Fitting a minibinder to the acidic face of a YcnI-like protein

An exposed sheet rich in carboxylates is an awkward surface to bind, because water already satisfies its polar groups and a binder must repay each one it covers. This site, on a YcnI-like domain-containing protein from Caulobacterales, posed that problem across several strands and the adjoining loops. Every structure and outcome here was computed, and none was measured.

The target sequence was: MGVLKPWLMAAAFAALPGLATAHVAADPGRAQAGAYQAVVFRVGHGCGEAATTALRIELPTEMASARPQPKPGWTLEIERQDGKVTAVTWRGELPDDQFDEFAMLFKLPDQPATLYFPTVQSCGADESQWTEIPSAGERASHPAPALVVTPKAAAAETHQH

The starting design, a helical minibinder of 68 residues, was: QPPTPAERASLEKRLAETKVIHERRVAKLLRELAESGGKDAKDVARRLKSAQKIYERRRNYILSRLAQ

Modelled complex:
Amino acid sequence: MGVLKPWLMAAAFAALPGLATAHVAADPGRAQAGAYQAVVFRVGHGCGEAATTALRIELPTEMASARPQPKPGWTLEIERQDGKVTAVTWRGELPDDQFDEFAMLFKLPDQPATLYFPTVQSCGADESQWTEIPSAGERASHPAPALVVTPKAAAAETHQH
Amino acid sequence: QPPTPAERASLEKRLAETKVIHERRVAKLLRELAESGGKDAKDVARRLKSAQKIYERRRNYILSRLAQ
């Protein structure tokens, strides 16, 4: 009986460097219903080569609560309707060759949904609007940042039993 | 709370500025469409619809503050 010597085929995965995306993105992209969840909105570039001077993020009406994080050197404006936060704006300066993150602490809704955060990135008098809400099966060129709110899953119920 | 006189003046200025910025954005999107020779029509239509909704929400918020 001969022992076959295993030989390893090394498949080299060349990871191509990703192009930095111009769009504003939410991180994490998924979280559980009803959780208190910190979400950062990452800005990776200005408008063309112009610096970002403001970021206005609209909140979906389903959001139970939101608390924006203050950012040193930036001013913070909170828009409210009937005592509920509806939009948040940071104003300052972020050079085009730098990135930054703008955080909010949410109480997420109890119902599963995809939440969209229409975001306007100001670069002086110019704007990049990240405000498209995609239809099923369509790809938006300037999508709003999104957060997928998942059910409190059966695995979570199993851990809580 | 109702806006103070200074806040009211600032809101009126923001209302006018928001309109000008929106008009500039619409013009920019139409130039992009023309420069593409119409190839971007579906994308431009989505971005115009989205820009209109954003402008209306910003305007309506300011108007609601001025009505207090």

The first mutant combined Asp43→Lys and Arg57→Trp, and its predicted binding trailed far behind that of the starting design. Both positions lay on the binder's second helix. Asp43 had hydrogen-bonded to target Ser141, close to the like charge of Glu132, while Arg57 had lain against target Glu58 in a salt bridge. The mutant could not be placed reliably, and neither change could be blamed alone.

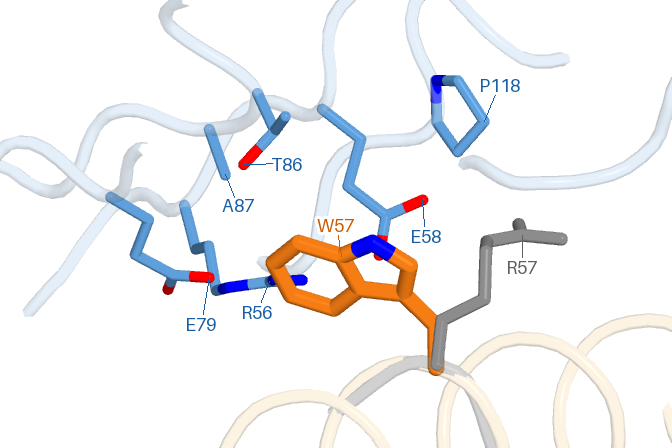
Arg57→Trp overlaid on the earlier pose near target Arg56, Glu58 and Glu79, with the old side chain gray, the new one orange and target residues blue. Dashes in these pictures mark polar contacts in a single prediction; the text counts only contacts that most of the models share.

The Arg57→His mutant was expected to bind far less avidly than the starting design. No dependable pose emerged. Histidine is shorter than arginine and mostly neutral, so it probably could not replace the salt bridge to target Glu58.

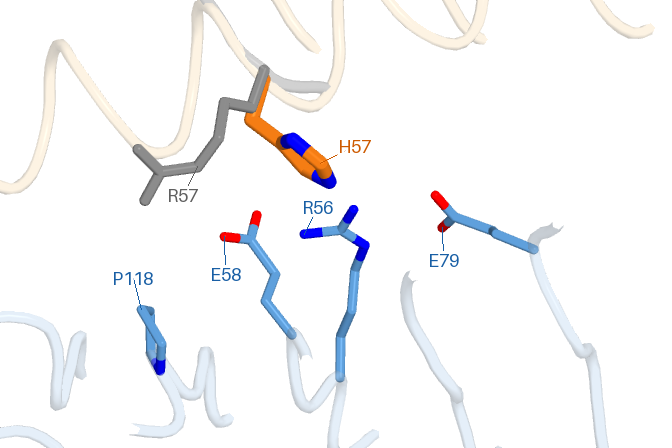
Arg57→His overlaid on the earlier pose, near target Arg56, Glu58 and Glu79.

When Ile21→Phe and Arg47→Glu were made together, predicted recognition deteriorated sharply. Ile21, on the first helix, had rested against target Glu127, and Arg47, on the second, against target His142. The new arrangement was uncertain. A bulky ring might have crowded the first contact, or an added carboxylate might have been repelled by the acidic surface.

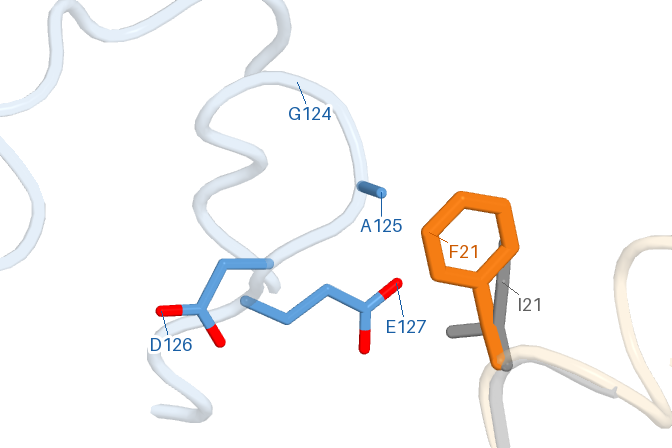
Ile21→Phe overlaid on the earlier pose, near target Ala125, Asp126 and Glu127.

With Asp43→Asn and Arg57→Glu applied, modelled binding was greatly reduced, and no trustworthy complex formed. Asparagine removed a negative charge near target Glu132, which looked harmless, but glutamate put one where the binder faced target Glu58. That reversal was the likelier cause, given the earlier result with histidine.

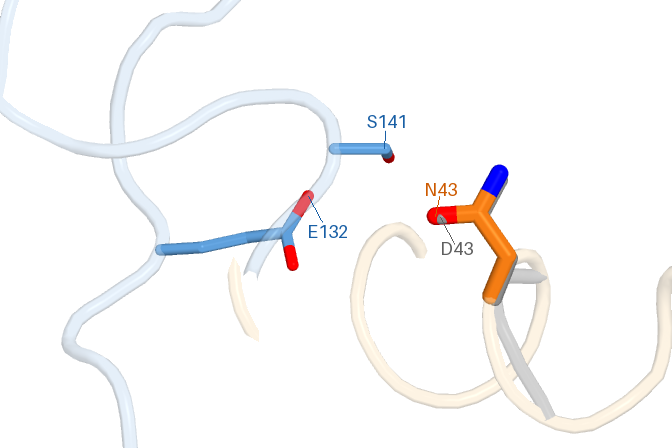
Asp43→Asn overlaid on the earlier pose, near target Glu132 and Ser141.

Following Ile21→Ser, the binder was predicted to bind much more weakly, with no settled position on the target. Isoleucine had leaned on target Glu127. Even glutamate offers nonpolar surface along its stem, and a small, polar serine probably covered it poorly.

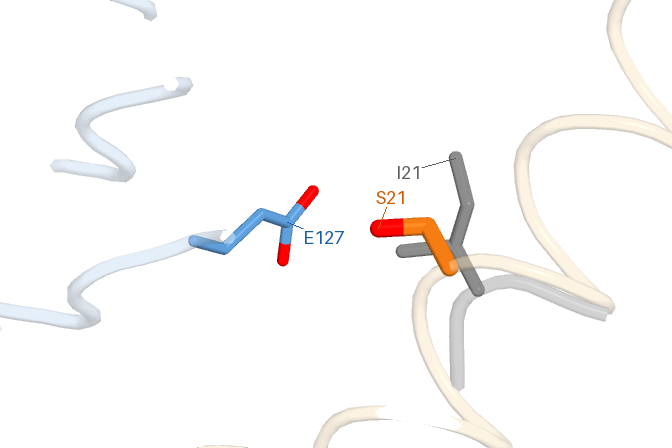
Ile21→Ser overlaid on the earlier pose, beside target Glu127.

Once Arg57→Met was in the sequence, computed affinity was lower. The binder adopted a different pose, in which methionine lay against target Tyr116 instead of Glu58. A long, flexible side chain without the positive charge was apparently not enough to hold the original arrangement.

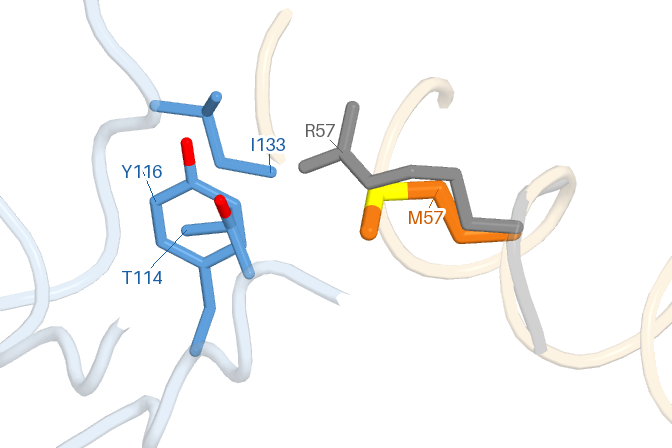
Arg57→Met near target Thr114, Tyr116 and Ile133, with the old binder overlaid on the new pose.

Predicted binding by the mutant carrying Thr18→Glu and Arg47→Gln fell far short of the starting design's. Thr18, on the first helix, had made no lasting contact, whereas Arg47 had met target His142. Both changes made the binder more negative, plausibly a handicap here, but the model was too uncertain to show new contacts.

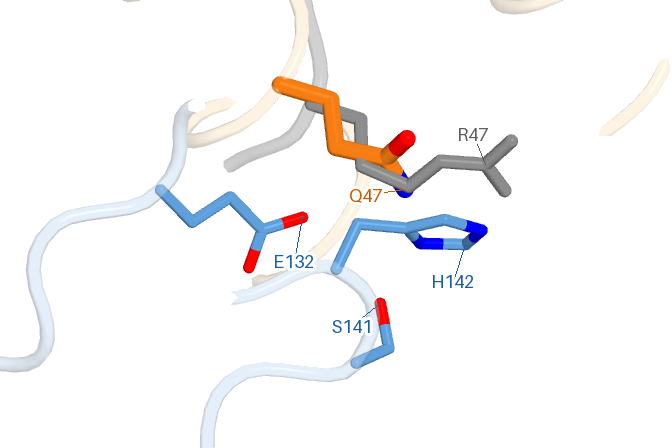
Arg47→Gln near target Glu132, Ser141 and His142.

The Ser50→Ala mutant was expected to bind about as well as the starting design. Alanine, midway along the second helix, stayed against target Thr131 but gave up serine's hydrogen bond to it, suggesting that the bond was dispensable. Elsewhere, binder Arg46 gained a salt bridge to target Glu138, and binder Lys28 lost its bridge to target Asp126. The change was not kept.

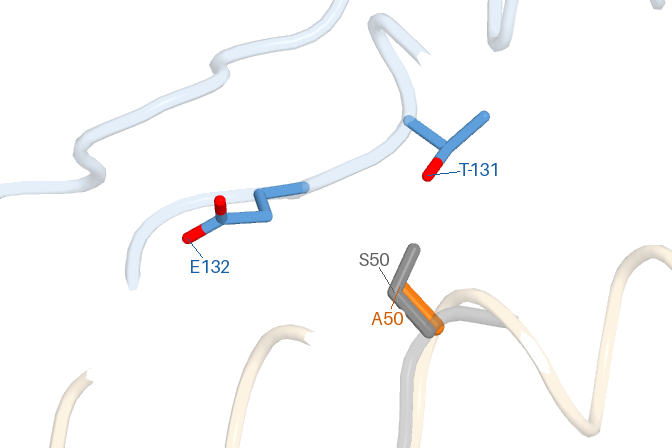
Ser50→Ala beside target Thr131 and Glu132.

When Arg14→Gln and Arg58→His were made together, predicted recognition improved. On the first helix, Gln14 gave up a salt bridge to target Glu77 and only grazed target Arg91. On the second, Arg58 had bridged to target Glu127 while pressed against the positive target Arg56. Histidine lost the bridge but kept the contact with Arg56, without the repulsion, and binder Ile54 gained contact with target Val120, although binder Arg25 slipped off target Gln129. Relief of the repulsion was a plausible cause, but neither change was tested alone. Both were carried forward in the best design so far.

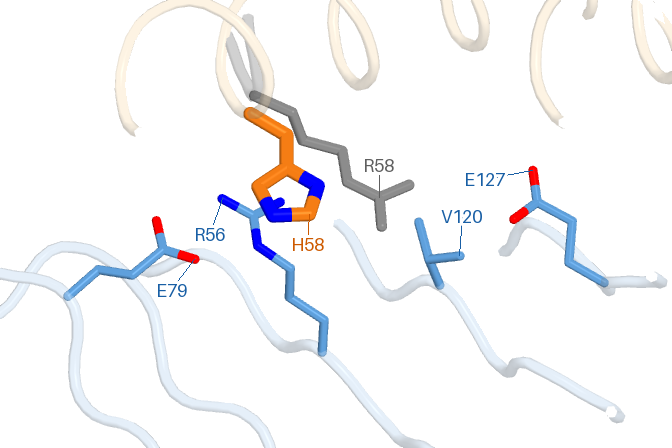
Arg58→His near target Arg56, Val120 and Glu127.

With Lys28→Arg and Ile54→Tyr applied to that design, modelled binding was reduced. Arg28, on the first helix, turned a faint contact with target Asp126 into a salt bridge. Tyr54, on the second, retained isoleucine's contacts with target Glu58, Val120 and Thr131, reached Pro118 and hydrogen-bonded to Arg56. Binder Arg25 regained target Gln129, while binder Arg57 no longer lay closely against target Glu58. These mostly richer contacts did not explain the decline.

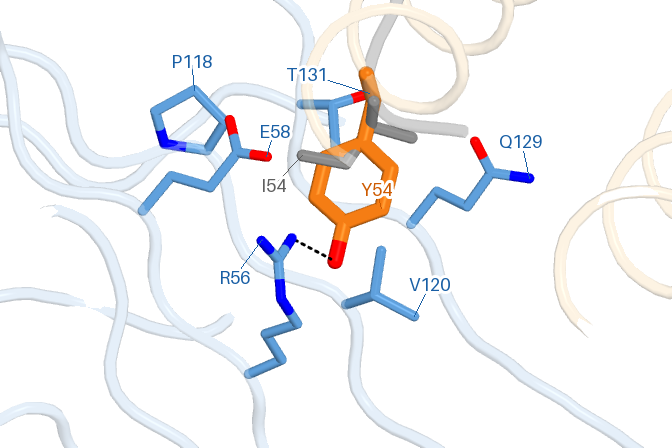
Ile54→Tyr among target Arg56, Glu58, Pro118, Val120 and Thr131.

Following Lys42→Arg and Ile54→Arg, the binder was predicted to bind much more weakly than the best design so far, and its placement became unreliable. Lys42, on the second helix, had merely brushed target Glu138. Suspicion therefore fell more on position 54, where a charge replaced a hydrocarbon covering target Val120.

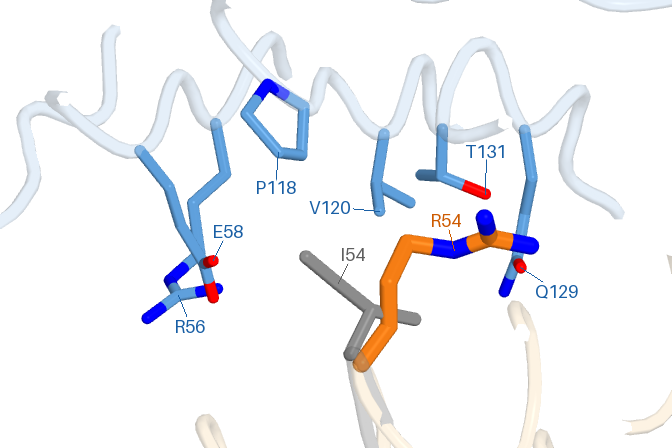
Ile54→Arg overlaid on the earlier pose, near target Arg56, Glu58, Val120 and Thr131.

Once Arg25→Tyr was in the sequence, computed affinity was much higher. Arginine at this first-helix position had only skimmed target Glu127 and Ser128, whereas tyrosine settled against Glu127 and Gln129. Its flat, rigid ring probably covered these side chains better than a mobile arginine could. Binder Lys28 also gained a hydrogen bond to the backbone of target Glu127, while binder Arg57 lost close packing with target Glu58 but kept the salt bridge. Tyr25 joined Gln14 and His58 in the best design so far.

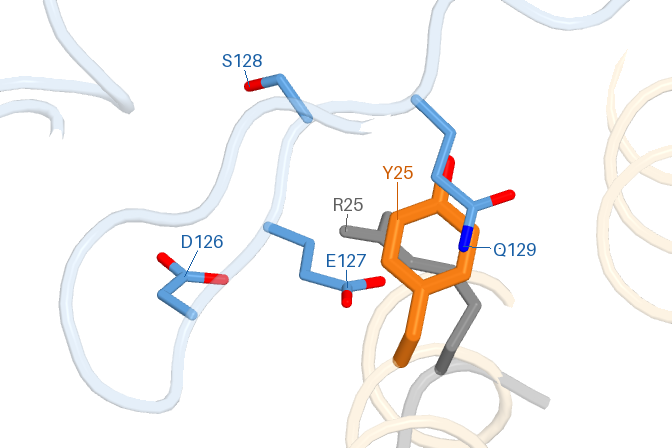
Arg25→Tyr beside target Glu127, Ser128 and Gln129.

Predicted binding by the mutant with His58→Glu and Tyr61→His lagged far behind that of this new design. On the second helix, His58 had rested on target Arg56 and Tyr61 on target Glu79. No credible pose remained. Glutamate might have paired with Arg56, but it also risked repulsion from target Glu127, and the smaller ring at position 61 might have lost packing.

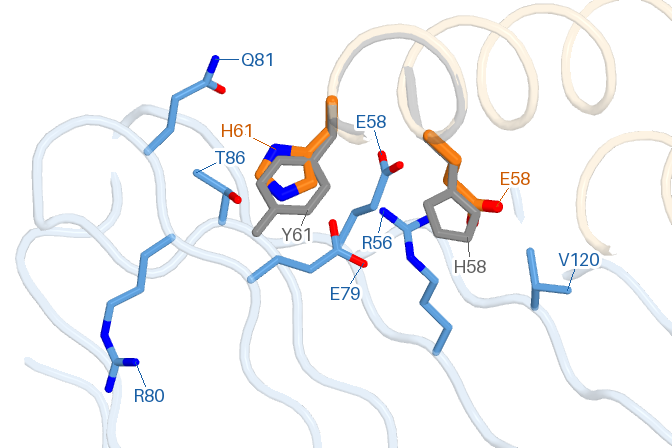
His58→Glu and Tyr61→His overlaid on the earlier pose, near target Arg56, Glu58 and Glu79.

The mutant pairing Ala51→Glu with Ile54→Met was expected to bind far less avidly than the best design so far. Ala51, on the second helix, had lightly touched target Gln129 and Thr131, and Ile54 had nestled among target Glu58, Pro118, Val120 and Thr131. With the complex unresolved, extra bulk and charge at position 51 and loss of the branched shape at 54 were both possible causes.

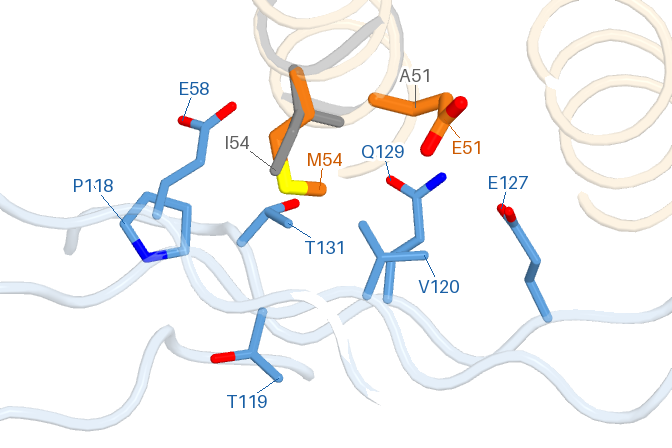
Ala51→Glu and Ile54→Met overlaid on the earlier pose, near target Val120, Gln129 and Thr131.

When Arg46→Lys and Ile54→Arg were made together, predicted recognition deteriorated severely, leaving the pose in doubt. Arg46, on the second helix, had formed a salt bridge with target Glu132 and a hydrogen bond to the backbone of target Arg139, a double role that lysine might not fill. Arginine at position 54 again accompanied a large loss, though again not in isolation.

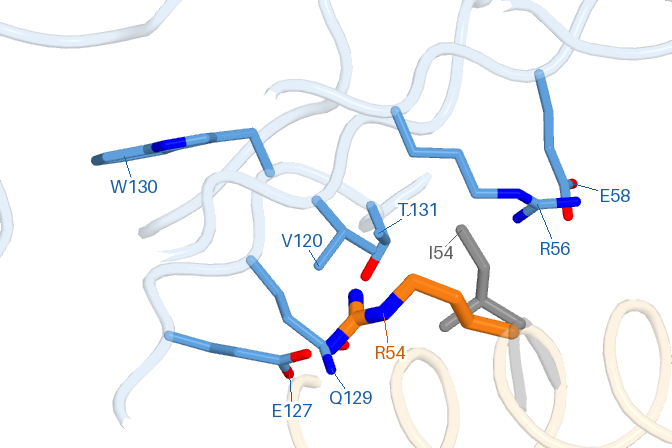
Ile54→Arg overlaid on the earlier pose, near target Arg56, Val120, Gln129 and Thr131.

With Ala51→Gln applied, modelled binding was greatly reduced. Glutamine lay against target Gln129 and hydrogen-bonded to it, where alanine had hardly reached, so the contacts did not account for the loss. Together with the glutamate mutant, it hinted that position 51 had little room to spare.

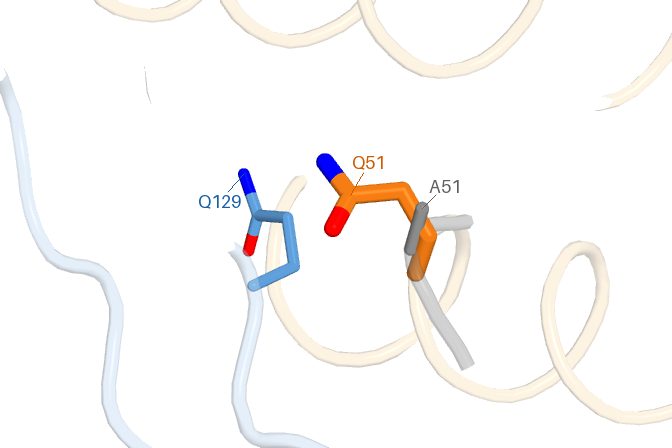
Ala51→Gln beside target Gln129.

Following Lys28→Met, the binder was predicted to bind much more weakly than the best design so far, and could not be positioned with any certainty. Methionine resembles lysine in length but lacks its ammonium group. The likely cost was the salt bridge to target Asp126 together with the hydrogen bond to the backbone of target Glu127.

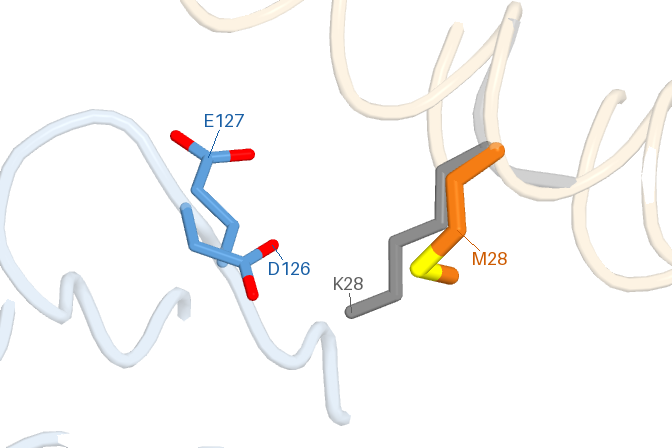
Lys28→Met overlaid on the earlier pose, beside target Asp126 and Glu127.

The best design overall carried Arg14→Gln, Arg25→Tyr and Arg58→His. It was predicted to bind far better than the start, through a confidently modelled interface.

Its sequence was: QPPTPAERASLEKQLAETKVIHERYVAKLLRELAESGGKDAKDVARRLKSAQKIYERHRNYILSRLAQ

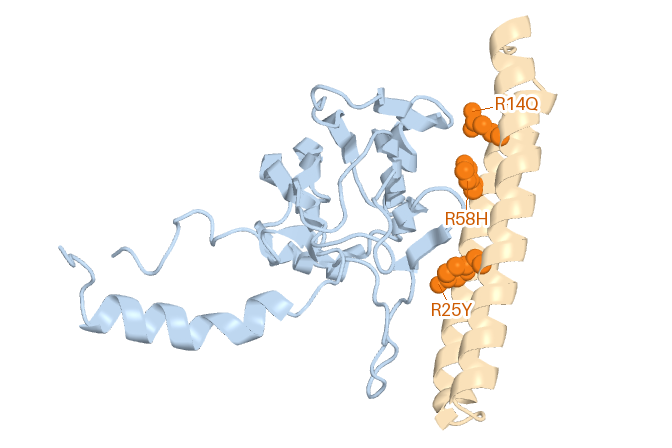
The whole final complex, with the target pale blue, the binder pale orange and the side chains that differ from the start as orange spheres.

The predictions favored positive binder side chains where each had a definite acidic partner: Lys28 at target Asp126, Arg57 at target Glu58 and, less certainly, Arg46 at target Glu132. Elsewhere they favored packing. The clearest gain came from an aromatic Tyr25 over target Glu127 and Gln129, with a nonpolar Ile21 nearby. Paired changes suggested keeping the branched Ile54 over target Pro118 and Val120, a mostly neutral His58 beside target Arg56, Arg47 at target His142 and Tyr61 at target Glu79. Binder position 50 accepted serine or alanine, while position 51 did best as alanine.

The predictions disfavored removing the charge at binder positions 28 or 57 and enlarging position 51, and every mutant that added a glutamate or replaced Ile54 fared worse. Extra hydrogen bonds alone promised no gain in predicted affinity, which seemed to depend more on well-placed charges and closely fitting side chains.